Designing a minibinder against a Bacillota aldolase

Target, 2-dehydro-3-deoxyphosphogluconate aldolase/4-hydroxy-2-oxoglutarate aldolase: MSKVKTISKVLELGIVPVVRAESADQAIEFCKGLIDGGINTLEVTFTIPNAIEVFQRIQKELPADTLLGAGTVLDPTTARLAIMNGAKFVVSPSFDKEVAKMCNIYNIPYMPGCVTPAEMLEAYKYGVDIIKLFPGSLTGPSYVKAIHGPYPHFQIMPTGGVSLDNLEEWFKAGVVAVGAGSNLVKGSREEITKKAKEYLAKIAEVRK

Starting binder, 65 residues: SELARAKARKMEKAAEFLSVLARLKRAGGEDKRRIGAETEEVAEELEDLQNDVRKARKRAERRAQ

In silico complex, binder last:
Amino acid sequence: MSKVKTISKVLELGIVPVVRAESADQAIEFCKGLIDGGINTLEVTFTIPNAIEVFQRIQKELPADTLLGAGTVLDPTTARLAIMNGAKFVVSPSFDKEVAKMCNIYNIPYMPGCVTPAEMLEAYKYGVDIIKLFPGSLTGPSYVKAIHGPYPHFQIMPTGGVSLDNLEEWFKAGVVAVGAGSNLVKGSREEITKKAKEYLAKIAEVRK
Amino acid sequence: SELARAKARKMEKAAEFLSVLARLKRAGGEDKRRIGAETEEVAEELEDLQNDVRKARKRAERRAQ
């Protein structure tokens, strides 16, 4: 049930910001900026110093309806640790079947990074629902159309190179959501809040 | 041209990213965590270079007006 609700929220909002930061304090400020701007689905990377502290602070300091995901999860031990600390979805830069198995044990959606159809097919064999096309800047939106030729059922969320300038092109290509990194999650809390509102407004416009 | 140079830098970084991903798939233990962090760094650099290409394209278009 929580897996279905989590996937539905990602699809409804249409965006998952990727929070990379140099400290726990910075990560929390970025998350607050995103929440203030209306984006309450957050992928927080395990590259942040003291990432578990960030997860714990999010649960204490941010609204209860915040949908927390863990990024850069590279092994099943890290996946288990993230899940124990409130992660409702797991993301990796490439597909790892042992991470997938760990997520399945706890009924947690896994959104692995993939570039090729072979990687995406392998991920789908393990019950993946959303594929992170990573990096999106390598392939561009036209690649999504090519994938959907033989695999129209693949649900693709590009990450890397997503910006306000190309959101329309991505969604017209058939993506289900986008991941947004430093084009969104950079600068002051106030700057991030402003950008978050702009991203949401543009997504609402292009999905009409 | 400025645009061609920006595209070339992006292409070089894209190749580096694919190489880092291949290394990540082979890695284990502490090396996997280190290479995972490198993957994120290279991805951010690639995003910056994509922004450079976008800016260079806009400048080239203005000059063609």

The site consists mostly of target loops. It offers nonpolar surface at Leu74, Pro93, Phe134, Pro135 and Leu138, charges at Arg20, Asp96, Glu119 and Asp165, and hydrogen-bonding partners at Thr72, Ser137 and Asn183. The binder meets it with two helices.

All structures and effects described here are predicted by computer, and none has been measured in an experiment. Each trial edits the baseline, meaning the best design so far, and is compared with it.

1. What does G36V do in binder helix 2? Prediction: The variant binds more weakly, and the edit is dropped. Binder Gly36 lies at the edge of contact with target Thr72 and Leu74. A branched side chain may not fit there, but the variant cannot be placed reliably on the target, so crowding is only an inference.

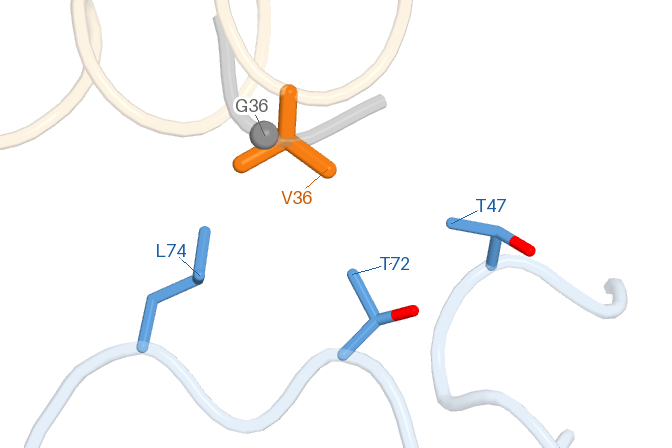
G36V, with the old residue in gray, the new one in orange, and target Thr47, Thr72 and Leu74 in blue. The close-ups each come from a single predicted structure, whose polar contacts are dashed; the text counts only contacts that most of the models share.

2. How do E44D and N51L fare together in helix 2? Prediction: The pair gives a poorer predicted binder, and neither edit stays. In the baseline, binder Glu44 forms a salt bridge with target Arg20, and binder Asn51 hydrogen-bonds to target Asn183. Aspartate has less reach, and a leucine side chain cannot hydrogen-bond. Either could matter, and the modelled complex is too uncertain to show what changes.

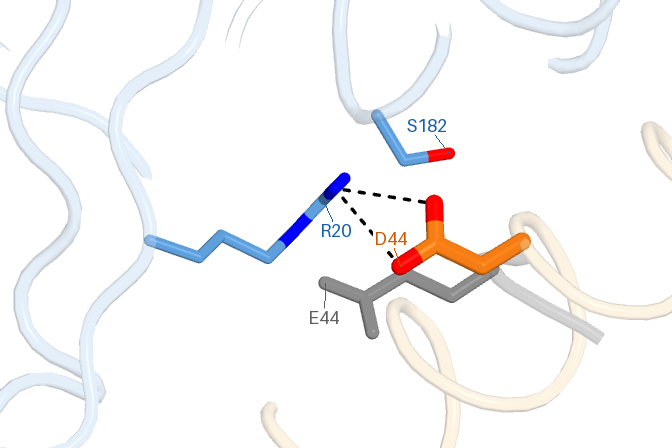
E44D beside target Arg20 and Ser182.

3. What follows from A14S in helix 1 with R33F in helix 2? Prediction: Affinity is higher, and both edits enter the baseline. Binder residue 14 only grazes target Leu138 as either alanine or serine. Binder Arg33 hardly meets target Leu74, whereas Phe33 rests against target Asp75. The ring may supply useful packing, though this trial cannot divide the credit between the edits.

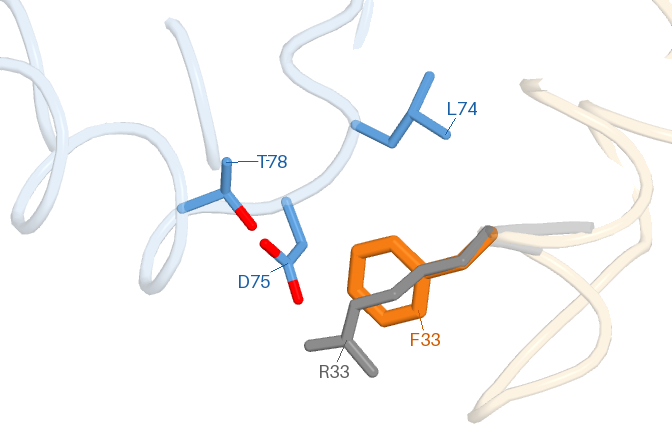
R33F with target Leu74, Asp75 and Thr78.

4. How does helix 2 respond to E47Y? Prediction: The variant is expected to bind far more weakly, so Glu47 stays. This binder glutamate hydrogen-bonds to target Ser182 and Asn183, including their backbone. A bulky tyrosine probably cannot reproduce the carboxylate's fit against that loop, although no dependable structure of the variant complex emerges.

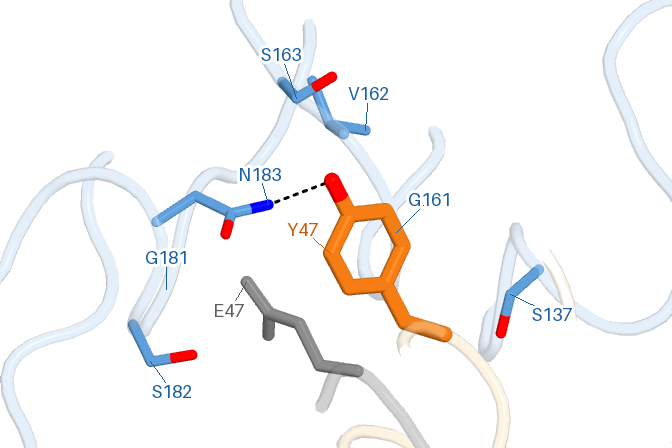
E47Y among target Ser137, Gly161, Val162, Ser163, Gly181, Ser182 and Asn183.

5. What is the effect of K10L in helix 1? Prediction: Affinity is lower, and the baseline stands. Binder Lys10 lies against target Ser137 and hydrogen-bonds to its backbone, while Leu10 makes no lasting contact. The position seems to need lysine's length and its donor amino group.

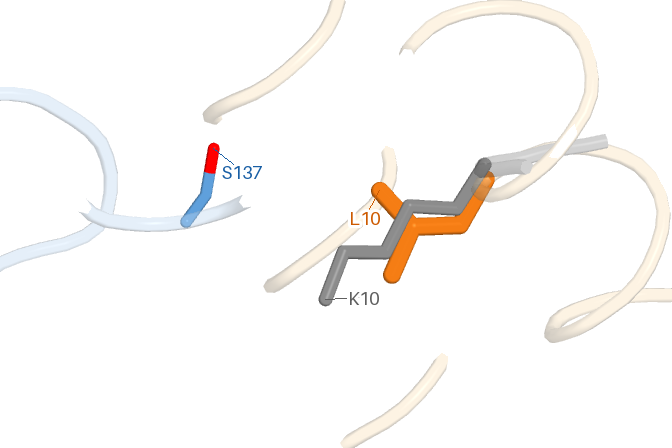
K10L near target Ser137.

6. What about E47L in helix 2? Prediction: This is a far poorer predicted binder and is set aside. Leucine cannot make the hydrogen bonds that binder Glu47 forms with target Ser182 and Asn183, and the variant's placement is uncertain. Since tyrosine fares similarly, the missing carboxylate is a likelier explanation than size alone.

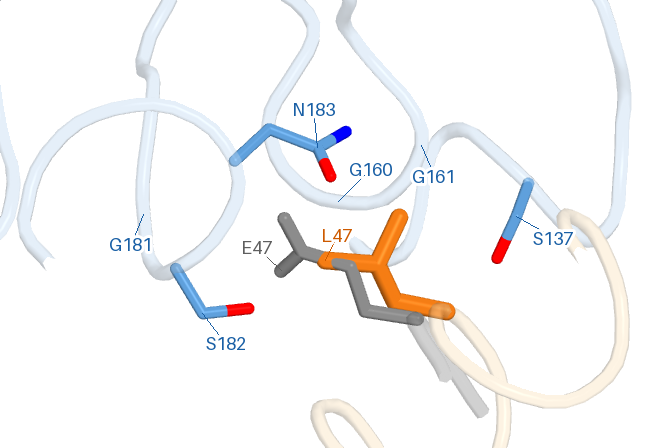
E47L with target Ser137, Gly160, Gly161, Gly181, Ser182 and Asn183.

7. What does S14T do in helix 1? Prediction: Binding is weaker, so Ser14 remains. Threonine's extra methyl group comes with closer packing against target Leu138. Elsewhere, however, binder Ala43 leaves target Phe134, and binder Glu47 trades hydrogen bonds to target Ser182 and the Asn183 backbone for bonding to the Gly161 backbone. Added bulk on one helix may shift how the other sits.

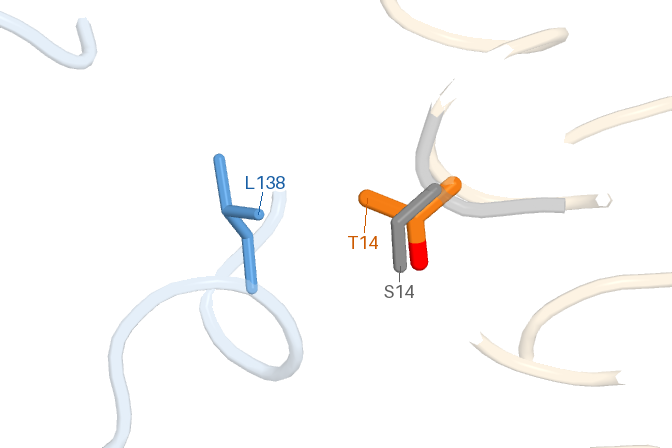
S14T next to target Leu138.

8. How does N51A in helix 2 compare? Prediction: The variant is a poorer predicted binder and is not kept. Binder Asn51 hydrogen-bonds to target Asn183, whereas alanine has no consistent partner. Binder Glu47 also loses a hydrogen bond to Asn183, suggesting that these neighbouring polar contacts support each other in this baseline.

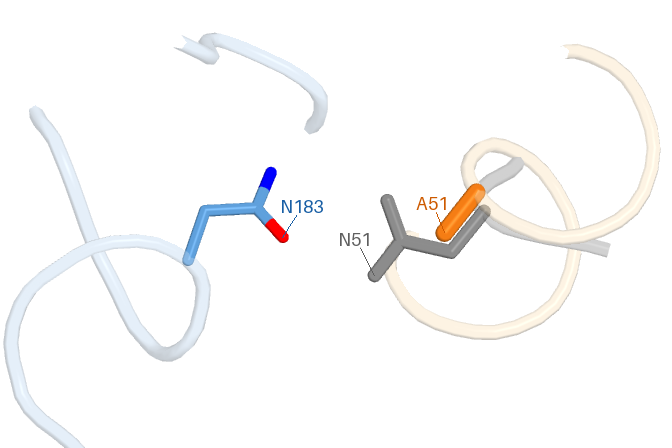
N51A beside target Asn183.

9. What happens with A37V in helix 2? Prediction: The design is predicted to bind far more tightly and becomes the baseline. Binder residue 37 only skims target Thr47 before and after, so its own contacts do not explain the gain. Packing appears between binder Phe17, Phe33 and Glu40 and target Leu138, Phe46 and Pro93, respectively, while binder Leu18, Glu44 and Leu46 lose some. Valine may settle the helices into a more favorable position.

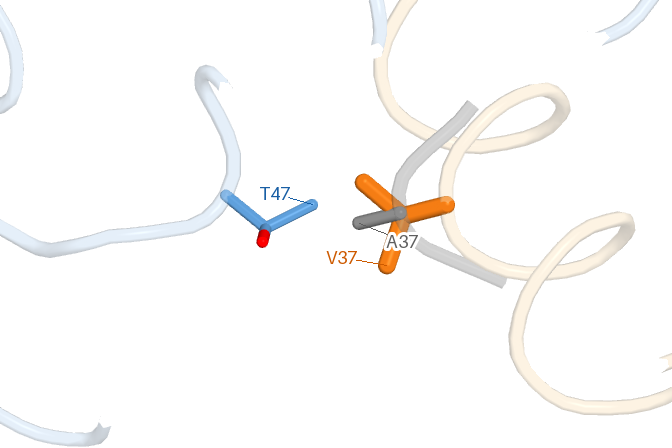
A37V near target Thr47.

10. How does F33L in helix 2 fare? Prediction: Affinity is far lower, and Phe33 is retained. The binder's ring sits against target Phe46, while leucine merely brushes target Leu74. The packing that binder Phe17 and Glu40 gain in trial 9 also disappears, so the aromatic pairing may hold the wider arrangement in place.

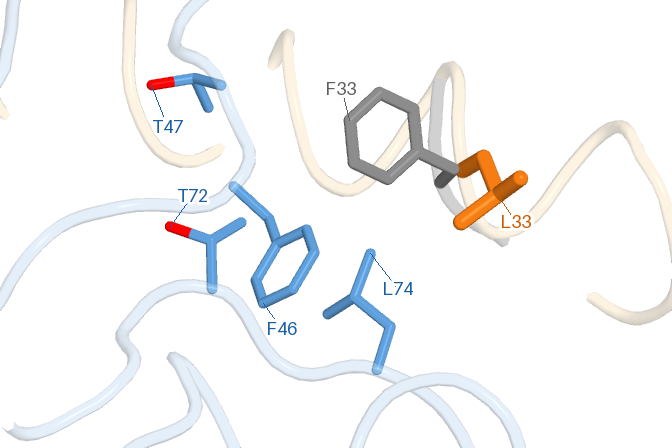
F33L with target Phe46, Thr47, Thr72 and Leu74.

11. What comes of K25R in helix 1? Prediction: The variant binds more weakly, leaving Lys25 in place. Arginine keeps the salt bridge to target Glu119 and adds packing against it, and binder Glu44 regains packing against target Arg20. These contacts do not account for the decline.

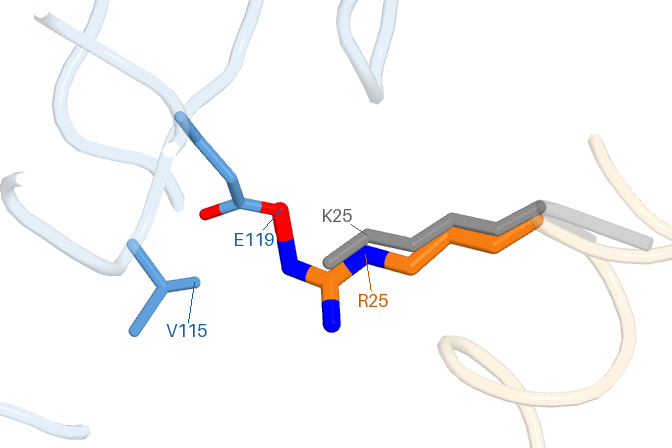
K25R beside target Val115 and Glu119.

12. What does F33T do in helix 2? Prediction: It makes a much poorer predicted binder and is discarded. The small, polar threonine loses target Phe46 and scarcely reaches target Leu74. Binder Asn51 recovers its hydrogen bond to target Asn183, but the wider packing shifts much as it does with leucine, again pointing to the loss of the phenyl ring.

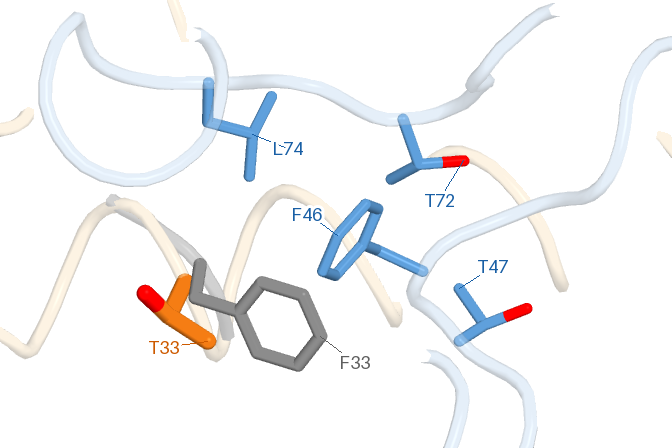
F33T among target Phe46, Thr47, Thr72 and Leu74.

13. And F33H at the same position? Prediction: Modelled affinity is far lower, so the baseline holds. Histidine is aromatic, but smaller and more polar than phenylalanine, and makes only glancing contact with target Phe46 and Leu74. Taken with leucine and threonine, it suggests that this spot favors a large, nonpolar ring.

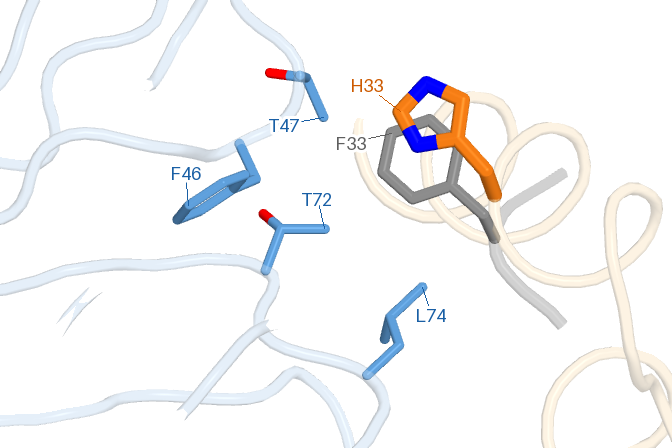
F33H near target Phe46, Thr47, Thr72 and Leu74.

14. What is the effect of L46V in helix 2? Prediction: Binding is expected to be far weaker, and Leu46 stays. This binder leucine lies against target Ser137 and Leu138, while the shorter valine reaches only Ser137. Lost hydrophobic contact is a plausible cause, perhaps compounded by valine's lower tendency to form helices.

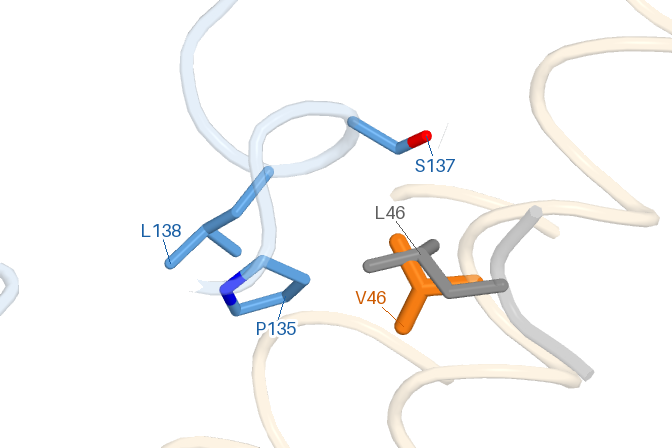
L46V with target Pro135, Ser137 and Leu138.

15. How does E44L in helix 2 compare? Prediction: Affinity is essentially unchanged, and the baseline keeps Glu44. Leucine replaces the salt bridge to target Arg20 with packing against the same residue. Binder Phe33 also gains contact with target Leu74, and binder Glu47 a hydrogen bond to target Ser182. These gains may offset the lost charge pair, or the pair may contribute little.

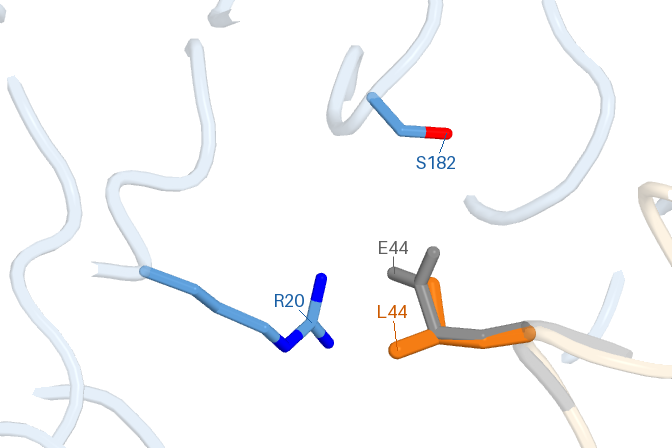
E44L beside target Arg20 and Ser182.

16. What happens with Q50Y in helix 2? Prediction: The result is a better predicted binder, and the edit is carried forward. Binder Gln50 hardly reaches target Ser137, but tyrosine lies against Ser137, Gly140 and Gly161. Glycines leave backbone exposed, which probably suits a flat ring. Binder Lys10 and Glu47 also gain hydrogen bonds to the backbone of target Leu138 and Gly161, respectively, though binder Phe17 and Glu40 give up some packing.

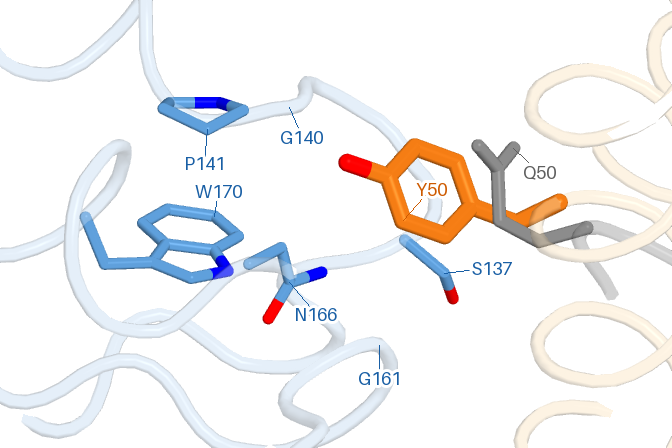
Q50Y among target Ser137, Gly140, Pro141, Gly161, Asn166 and Trp170.

17. What does E40D do in helix 2? Prediction: Computed affinity is much lower, and the edit is rejected. Aspartate preserves the salt bridge to target Arg20 and the hydrogen bond to target Thr72, but loses packing against Thr72 and Phe134. Binder Lys32 loses its salt bridge to target Asp96, and binder Phe33 and Ala43 part from target Phe46 and Pro135. The shorter side chain may pull the helix out of position to reach its partners.

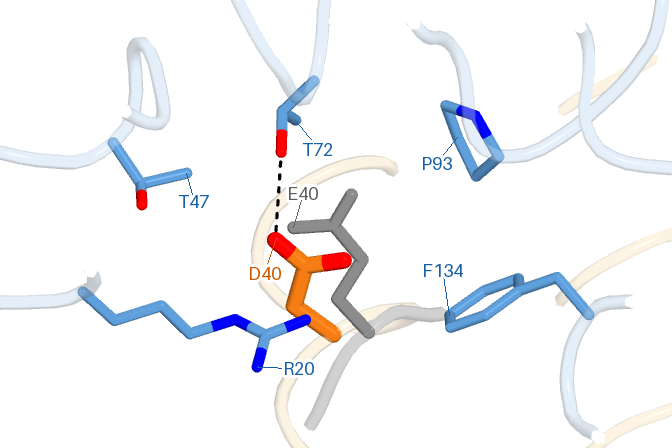
E40D with target Arg20, Thr47, Thr72, Pro93 and Phe134.

18. How do E40V and E47L fare together in helix 2? Prediction: The variant is predicted to bind far more weakly, and neither edit is kept. Binder Val40 touches target Arg20 without the former salt bridge or the hydrogen bond to target Thr72. Binder Leu47 rests against target Gly161 but cannot hydrogen-bond to it or to Asn183, and binder Tyr50 loses target Gly140. Nonpolar contact seems a poor substitute for these polar bonds, though the cost of E40V alone is unknown.

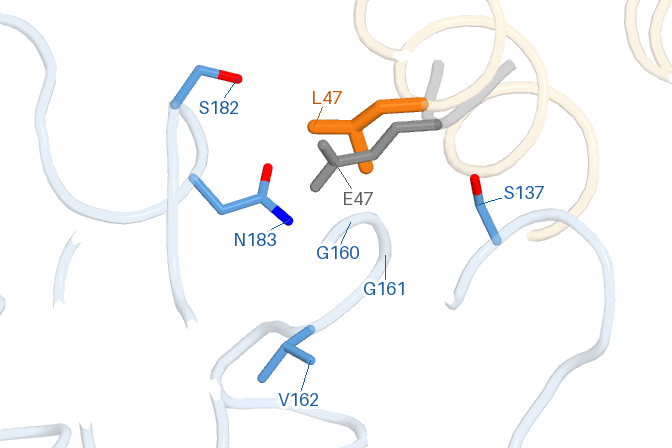
E47L near target Ser137, Gly160, Gly161, Val162, Ser182 and Asn183.

The best design overall is the baseline from trial 16, carrying A14S, R33F, A37V and Q50Y. It is predicted to bind far more tightly than the start, and its interface is modelled with confidence.

Final binder: SELARAKARKMEKSAEFLSVLARLKRAGGEDKFRIGVETEEVAEELEDLYNDVRKARKRAERRAQ

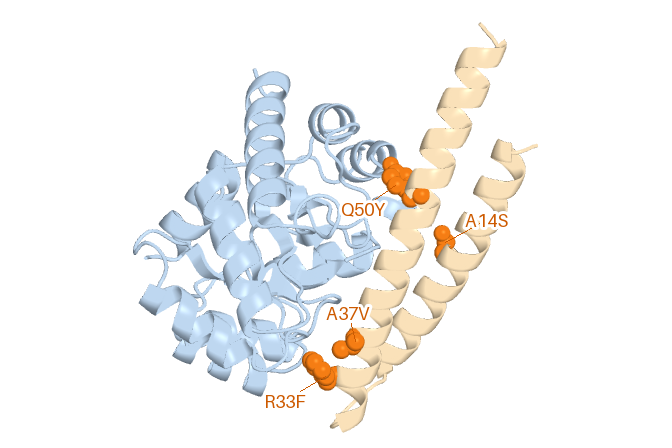
The final complex, with the target in pale blue, the binder in pale orange, and side chains that differ from the start as orange spheres.

The predictions favor a binder anchored along helix 2 by both polar and nonpolar side chains. They favor glutamate at binder position 40, facing target Arg20 and Thr72, and at 47, hydrogen-bonding to target Gly161 and Asn183. For packing, they favor binder Phe33 against target Phe46, binder Leu46 against target Ser137 and Leu138, and binder Tyr50 over target Gly140 and Gly161. Valine is preferred to alanine at binder position 37, despite little direct contact.

On helix 1, the predictions favor lysine at 10 for the backbone of target Ser137 and Leu138, and at 25 for target Glu119. Binder Phe17, Leu24 and Ala43 add packing, and binder Lys32, Arg54 and Lys58 pair with target carboxylates, but no trial tests them. Binder position 44 accepts glutamate or leucine.

The binder edits to avoid, on these predictions, are those that shorten Glu40 or Leu46, remove the carboxylate of Glu47, or put a smaller residue in place of Phe33. Valine at 36, threonine at 14, leucine at 10, arginine at 25 and alanine at 51 also lower predicted affinity in the baselines where they are tried.